Substitutions in a minibinder against Protein UXT

The target is Protein UXT from Protostomia, possibly a single domain of it: MTSGKITEYETYLNEVLREDLKHVLAQREVLCQEVLELEQLKTVIERLQEAELNKQTIKTRVDLGCNFYVHANVNDTKYIFVKTGLDIFVQFTSEEATKFIDKKVDFLKKKIEKTLKASSEINAHIQIVLQGLRELQNLSYTTETPRREVL

The starting design is a 67-residue minibinder: SREIREMAEILPELMARLKELRAALRRVPDPDSEEARRLRRAIEDVLEAMYAALVILMRLQREERNQ

Backbone model:
């Protein structure tokens, strides 16, 4: 029955395809935000490298974001402490911190590419199911029904 | 993969067939004729083939993503 197929396609569209897309887009947004924050952090680290090269003193603890902190109440800024998971701080040079960030960004960008491919595939499927729904609905509307007196 | 490409190539052919059948149905003057009924059944068969192909393609693409 055409009406049974319409319900089946609508269920697949709304409960499978649209839910899949929502999940993939949410994952992509989280990943994009993480990349943005890490790239901003890299800029701050470069400024700290300039301060060390120019022998400037930075006199405050600065929350750099992404769980990175610098103790700047000393005249030596060539080391950066990174808060990893589980409240562990790891000491990096600015070069080590930059390489760590670059590797993390590359990893995240590869995950973002996978989510872009996945969302494109899901969107293509949604468009085809929508076309199928339009055709099924057209079949229902193009069939003329003899006039009938019902209530 | 090759399986995904082969399945994805079937869909344009089915969509083209659907367009042909819909155009043919519009040219039939009597919607209750046997010709109109045959065309509507053919359209339904194409839609079911497209739906089956989509389900298979989605499964193959999900499996490729999970490598």
């Amino acid at each position: 029955m055409t009406s049974g197929k319409i319900t089946e396609y609508e269920t697949y569209l709304n409960e499978v395809l649209r839910e899949d897309l929502k999940h993939v887009l949410a994952q992509r947004e989280v990943l994009c935000q993480e990349v943005l924050e890490l790239e901003q952090l890299k800029t701050v680290i470069e400024r700290l490298q300039e301060a060390e090269l120019n022998k400037q003193t930075i006199k405050t603890r600065v929350d750099l974001g992404c769980n990175f902190y610098v103790h700047a109440n000393v005249n030596d800024t060539k080391y950066i402490f990174v808060k990893t998971g589980l409240d562990i701080f790891v000491q990096f040079t600015s070069e080590e911190a930059t390489k760590f960030i670059d590797k993390k960004v590359d990893f995240l960008k590869k995950k973002i590419e996978k989510t872009l491919k996945a969302s494109s595939e899901i969107n293509a499927h949604i468009q085809i199911v929508l076309q199928g729904l339009r055709e099924l609905q057209n079949l229902s509307y193009t069939t003329e029904t003899p006039r009938r007196e019902v209530l | 993969s090759r399986e995904i490409r082969e399945m994805a190539e079937i869909l344009p052919e089915l969509m083209a067939r659907l367009k042909e059948l819909r155009a043919a149905l519009r040219r039939v003057p009597d919607p209750d004729s046997e010709e109109a009924r045959r065309l509507r059944r053919a359209i339904e068969d194409v839609l079911e083939a497209m739906y089956a192909a989509l389900v298979i393609l989605m499964r193959l693409q999900r499996e490729e993503r999970n490598q």

The site on the target is largely helical and combines an N-terminal stretch, including K5, Y9, Y12 and D20, with a later stretch around H125, I128, G132, L136 and L139. The binder's second helix supplies most of the starting interface, from R40 to R65, while L18 and R22 on its first helix meet target E135.

All structures and binding effects here are model predictions, and experiments might show otherwise. Each variant is built on and compared with the incumbent, the best design up to that point.

1. Assuming the binder acquires L47F, the complex is predicted to be less stable. Binder L47, on the second helix, rests against target G132, E135 and L136 and has a backbone hydrogen bond with Y9. The variant has no reliable pose, so poor accommodation of the larger ring in this background is only an inference. The starting design stays.

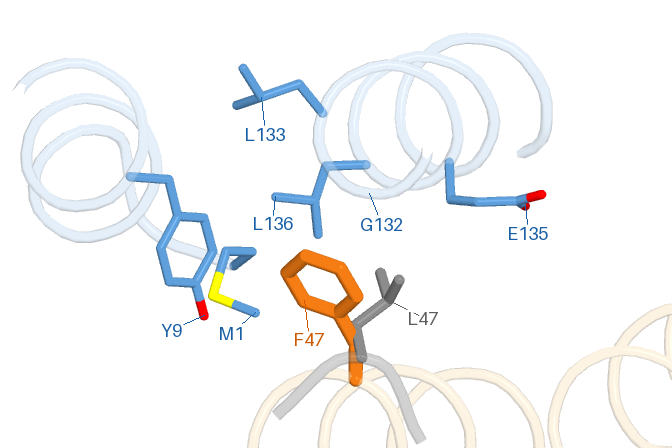
L47F, with the old side chain in gray, the new one in orange, and target residues including Y9, G132 and L136 in blue. The close-ups each come from a single predicted structure, whose polar contacts are dashed; the text goes by what most predictions agree on, which may be fewer bonds.

2. Predicted binding, given L47R, drops. The leucine's packing gives way to an uncertain placement of the binder, plausibly because a charged side chain is costly to bury beside target G132 and L136. The substitution is discarded.

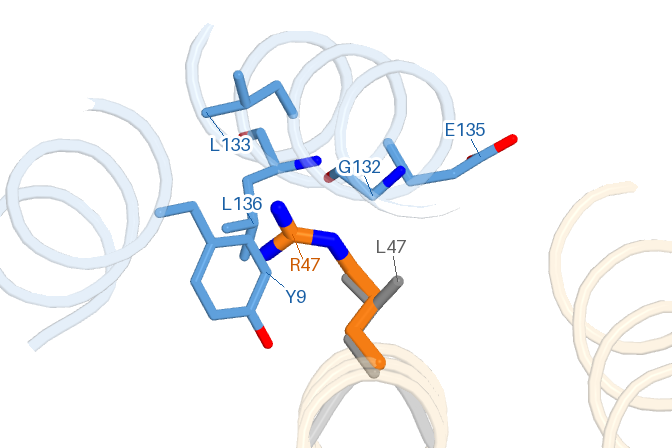
L47R laid onto the incumbent's pose, near target Y9, G132, E135 and L136.

3. Carrying L11W, the modelled complex appears less stable than the incumbent. Binder L11, on the first helix, only grazes target I128, and the variant cannot be placed with confidence. So marginal a contact does not explain the loss, and leucine stays.

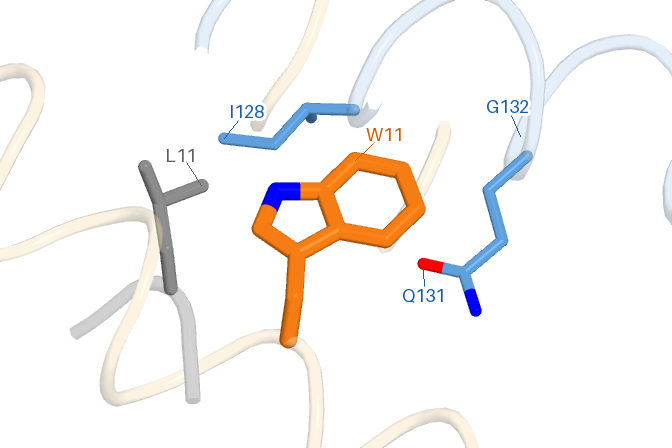
L11W beside target I128, Q131 and G132.

4. Modelling L47F with Y51M suggests roughly unchanged binding, and the incumbent stands. The pose shifts: binder F47 meets target Y9, G132, L133 and L136, while M51 keeps the tyrosine's contact with Y9 but trades E8 and Y12 for V129. Binder M15 replaces L54 against target I128, and E44 moves from target T2 to M1. Since L47F alone is unfavorable, the flexible methionine may help accommodate the ring.

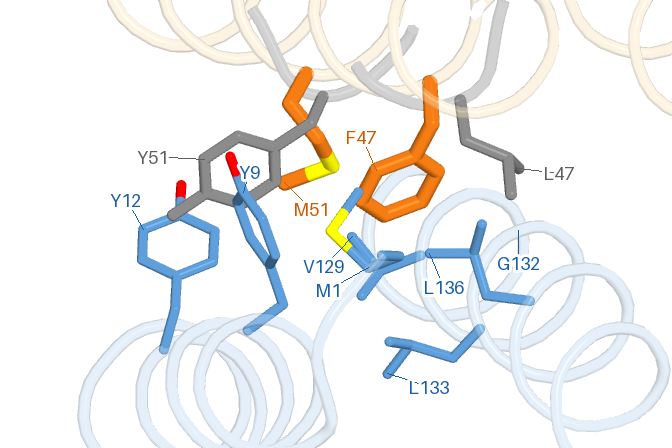
L47F and Y51M among target Y9, Y12, V129, G132 and L136.

5. With R40F and E48W, the binder is predicted to hold the target more loosely. In the incumbent, R40 lies against target L139 and E48 forms a salt bridge with target K5. Tryptophan cannot replace that charge pair, but without a dependable pose or separate tests, neither substitution can be singled out. Both are dropped.

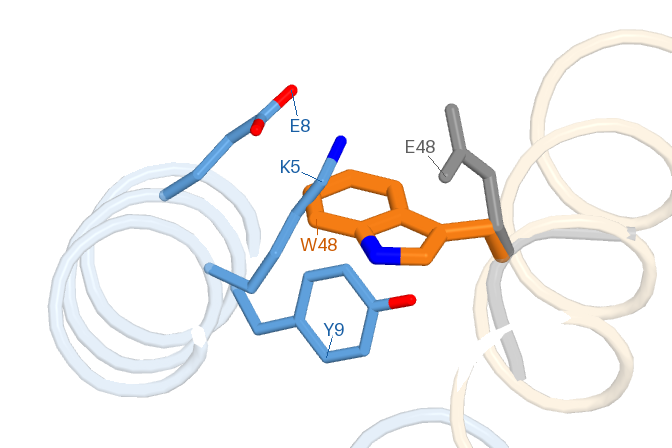
E48W laid onto the incumbent's pose, near target K5, E8 and Y9.

6. If R40K and L54M are introduced, the prediction is impaired binding. Binder R40 contacts target L139, and L54 sits against target H125 and I128; the new contacts are unresolved. Both changes are conservative, preserving charge and hydrophobicity respectively, and this variant alone cannot separate their effects. Neither is kept.

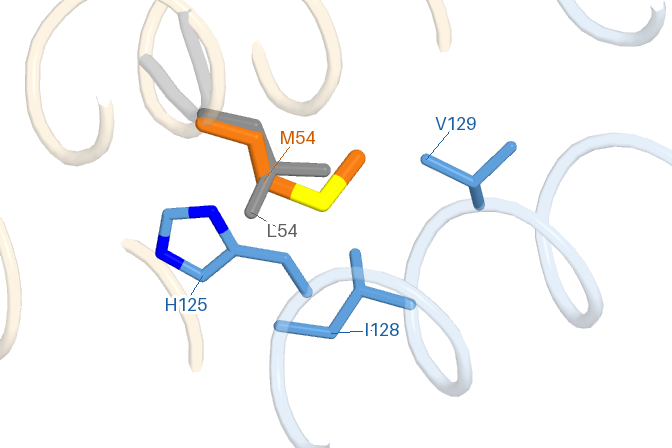
L54M laid onto the incumbent's pose, near target H125, I128 and V129.

7. Assuming the binder takes on L57I and E64R, the complex is expected to be less stable. Binder L57 leans on target H125, while E64 just brushes target K117. No clear pose emerges. Branching near the helix backbone at 57, or a positive charge near K117, could contribute. The incumbent remains.

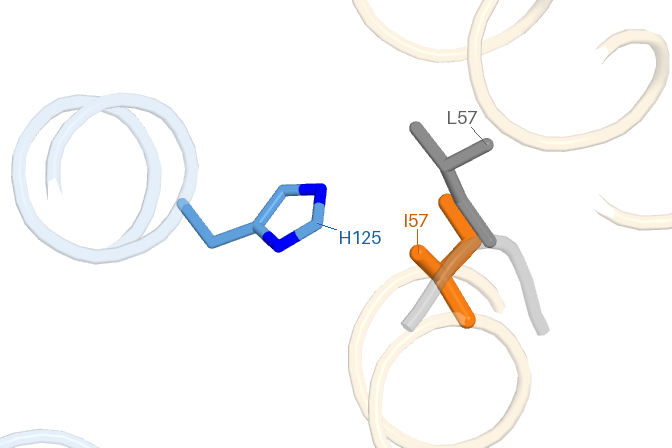
L57I beside target H125.

8. Computed binding, given R22S and Q61P, falls. Binder R22 forms a salt bridge with target E135, and Q61 touches target E121 and hydrogen-bonds to H125. The variant's placement is uncertain, but serine lacks the charge for the bridge and proline tends to break helices, so either could be responsible. Both are set aside.

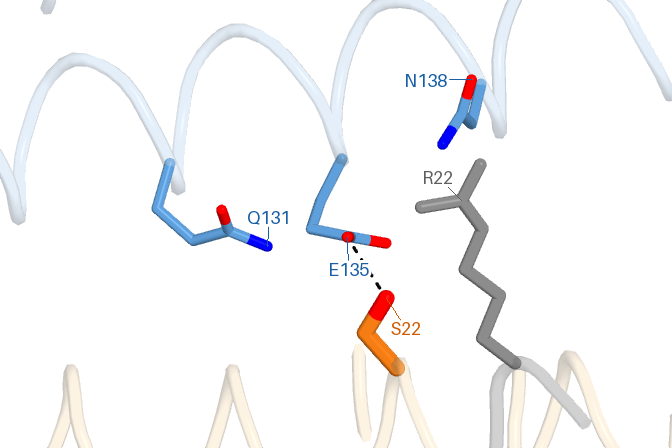
R22S near target Q131, E135 and N138.

9. Carrying L57I and E64K, the predicted complex appears less stable than the incumbent, which is retained. The binder again lacks a settled pose. The substitution shared with variant 7 suggests that target H125 suits leucine better than isoleucine, but both variants also reverse the charge at binder position 64.

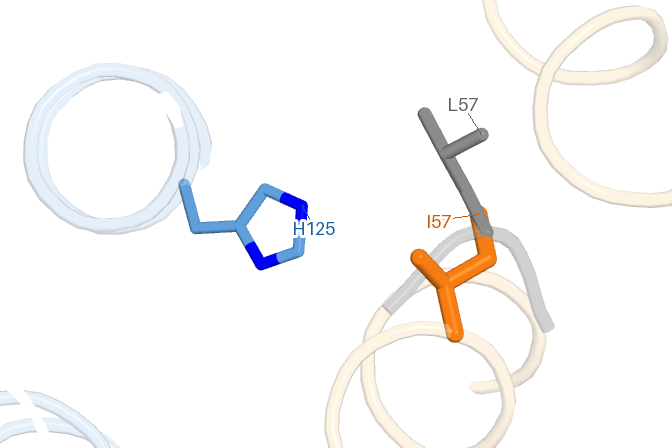
L57I with target H125.

10. Modelling R62E suggests poorer binding, so arginine stays. Binder R62 forms a salt bridge with target D20, and the variant yields no trustworthy pose. Exchanging attraction for repulsion at this position is a plausible cause.

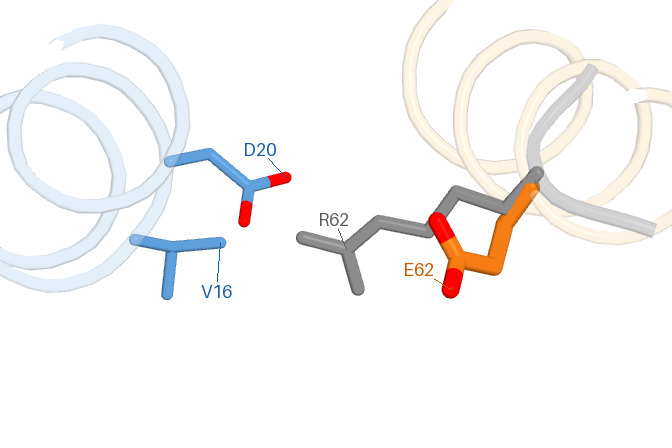
R62E laid onto the incumbent's pose, near target V16 and D20.

11. With R40K alone, the binder is predicted to bind about as well as the incumbent, which stays. Lysine preserves the contact with target L139 and adds a hydrogen bond to T143, while binder L47 loses target G132. This neutral result points to L54M, alone or in combination, as the liability in variant 6.

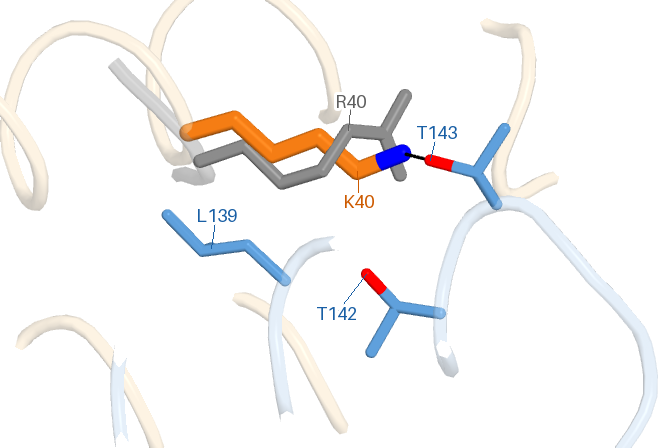
R40K beside target L139, T142 and T143.

12. If L18F and M58E are introduced, the prediction is improved binding, and this variant becomes the incumbent. Binder F18 lies against target E135, as the leucine does. E58 keeps the methionine's contacts with target L17 and H125 but brings a like charge close to D20. Binder R62 loses its salt bridge to D20, and R22 its packing against E135. These contacts do not explain the gain, and neither substitution can be credited alone.

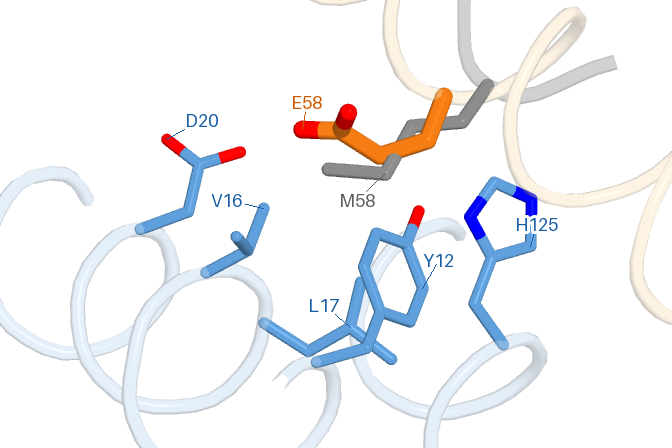
M58E among target Y12, L17, D20 and H125.

13. Assuming the new incumbent acquires R40D and E44A, the complex is predicted to be far less stable. Binder R40 and E44 both lie against target L139, and the variant has no well-defined pose. The shorter side chains may leave that leucine uncovered, although the charge changes could also matter. Neither is adopted.

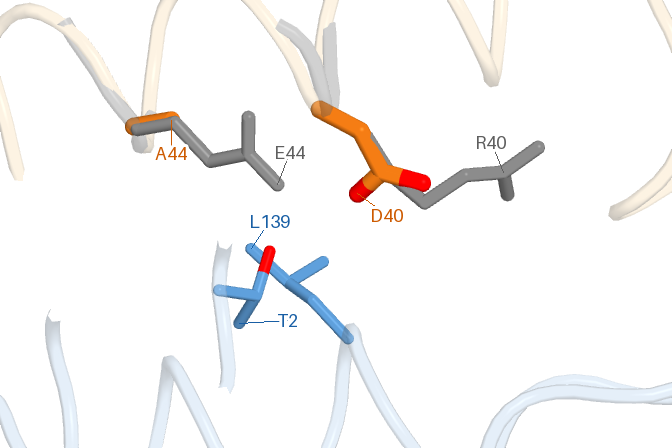
R40D and E44A laid onto the incumbent's pose, near target T2 and L139.

14. Predicted binding, given L47F, rises sharply, and the substitution is carried forward. In the background with F18 and E58, binder L47 contacts only target L136, whereas phenylalanine also reaches Y9 and G132. Binder M15 gains target I128 and E44 gains target M1, while E58 leaves H125. The contrast with variant 1 suggests that L18F and M58E together alter how the binder sits, leaving space that the ring can fill.

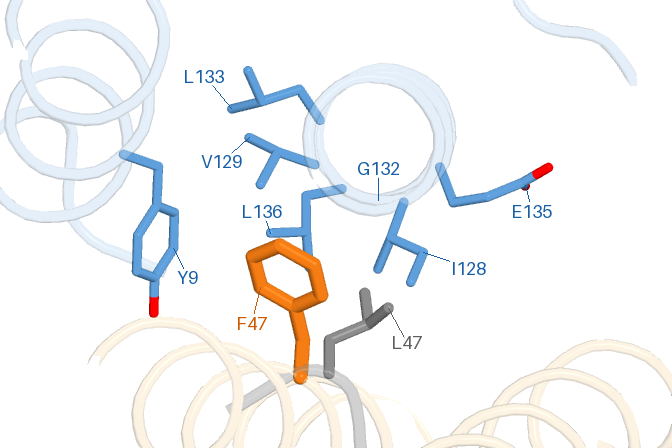
L47F among target Y9, V129, G132 and L136.

15. Carrying F47I and L54Q, the modelled complex appears far less stable than the incumbent. The binder adopts a different pose in which neither new residue keeps a consistent hold on the target. Removing the ring from target Y9, G132 and L136 while placing a polar amide by H125 and I128 probably undermines the hydrophobic center of the interface. Both are rejected.

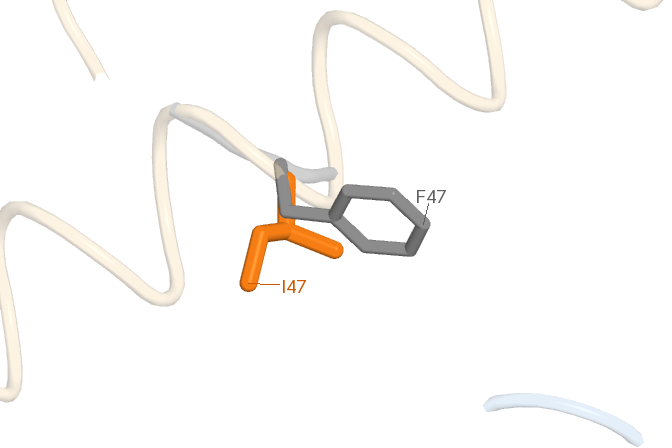
F47I with the old binder laid onto the new pose and no target residue close enough to draw.

16. Modelling E44L with L57V suggests much poorer binding, and the incumbent holds. Binder E44 rests on target M1 and hydrogen-bonds to its backbone; leucine cannot make that bond and instead meets L136 and L139. Binder V57 still touches target H125, and L54 gains Y12. The lost hydrogen bond may matter, as may valine's branching near the backbone, a feature shared with the isoleucine in variants 7 and 9.

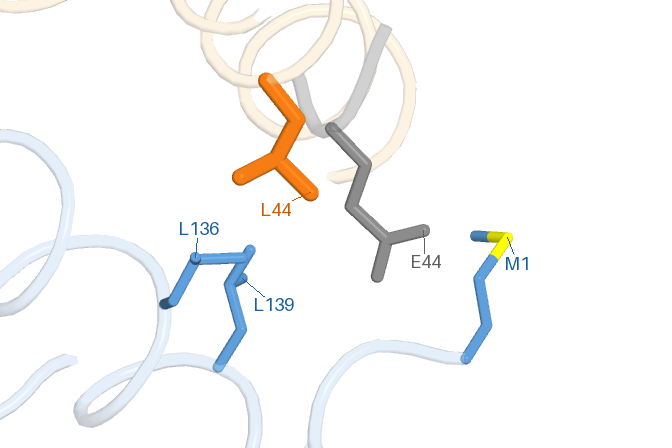
E44L near target M1, L136 and L139.

17. With D32N and L54I, the binder is predicted to hold the target more tightly, and both are kept. Binder position 32 lies in a loop and has no lasting target contact before or after. I54 retains the leucine's contacts with target H125 and I128, while binder F47 gains target V129 and Q61 loses its packing against E121. A closer central fit is plausible, but an indirect effect of the loop cannot be excluded.

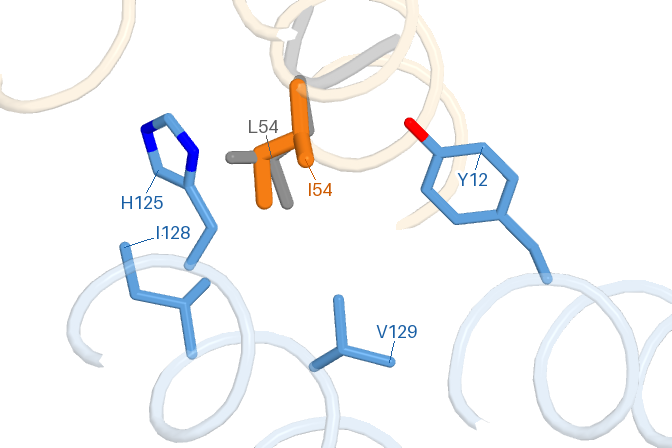
L54I among target Y12, H125, I128 and V129.

The best design overall is variant 17, which carries L18F, D32N, L47F, L54I and M58E and is predicted to bind far better than the start.

Final sequence: SREIREMAEILPELMARFKELRAALRRVPDPNSEEARRLRRAIEDVFEAMYAAIVILERLQREERNQ

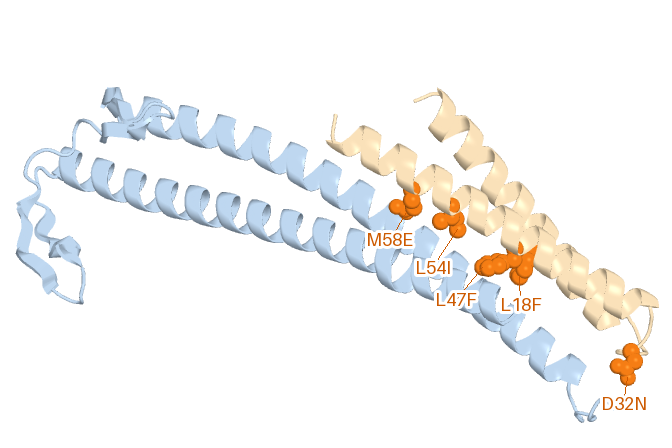
The whole final complex, with the target in pale blue, the binder in pale orange, and side chains that differ from the start as orange spheres.

Against this target, the predictions favor a helical face with a closely fitted hydrophobic center. Phenylalanine at binder position 47 spans target Y9, V129, G132 and L136, although its advantage appears only once F18 and E58 are present. Around it, binder I54 and M15 cover target I128, I54 and L57 meet H125, and Y51 and V55 meet Y12.

At the edges, the favored design keeps long, charged side chains. Binder R40 joins I43 against target L139, and lysine serves about equally at 40 in the starting background. Binder E44 hydrogen-bonds to the backbone of target M1, while E48 and R22 pair with target K5 and E135.

The predictions disfavor arginine at 47, tryptophan at 11 and glutamate at 62, each tested alone on the starting design. Paired substitutions argue more tentatively against methionine or glutamine at 54, isoleucine or valine at 57, short side chains at 40 and 44, and proline within the second helix. They also favor retesting a rejected substitution after the interface changes, since the same side chain can lower predicted binding in one background and greatly raise it in another.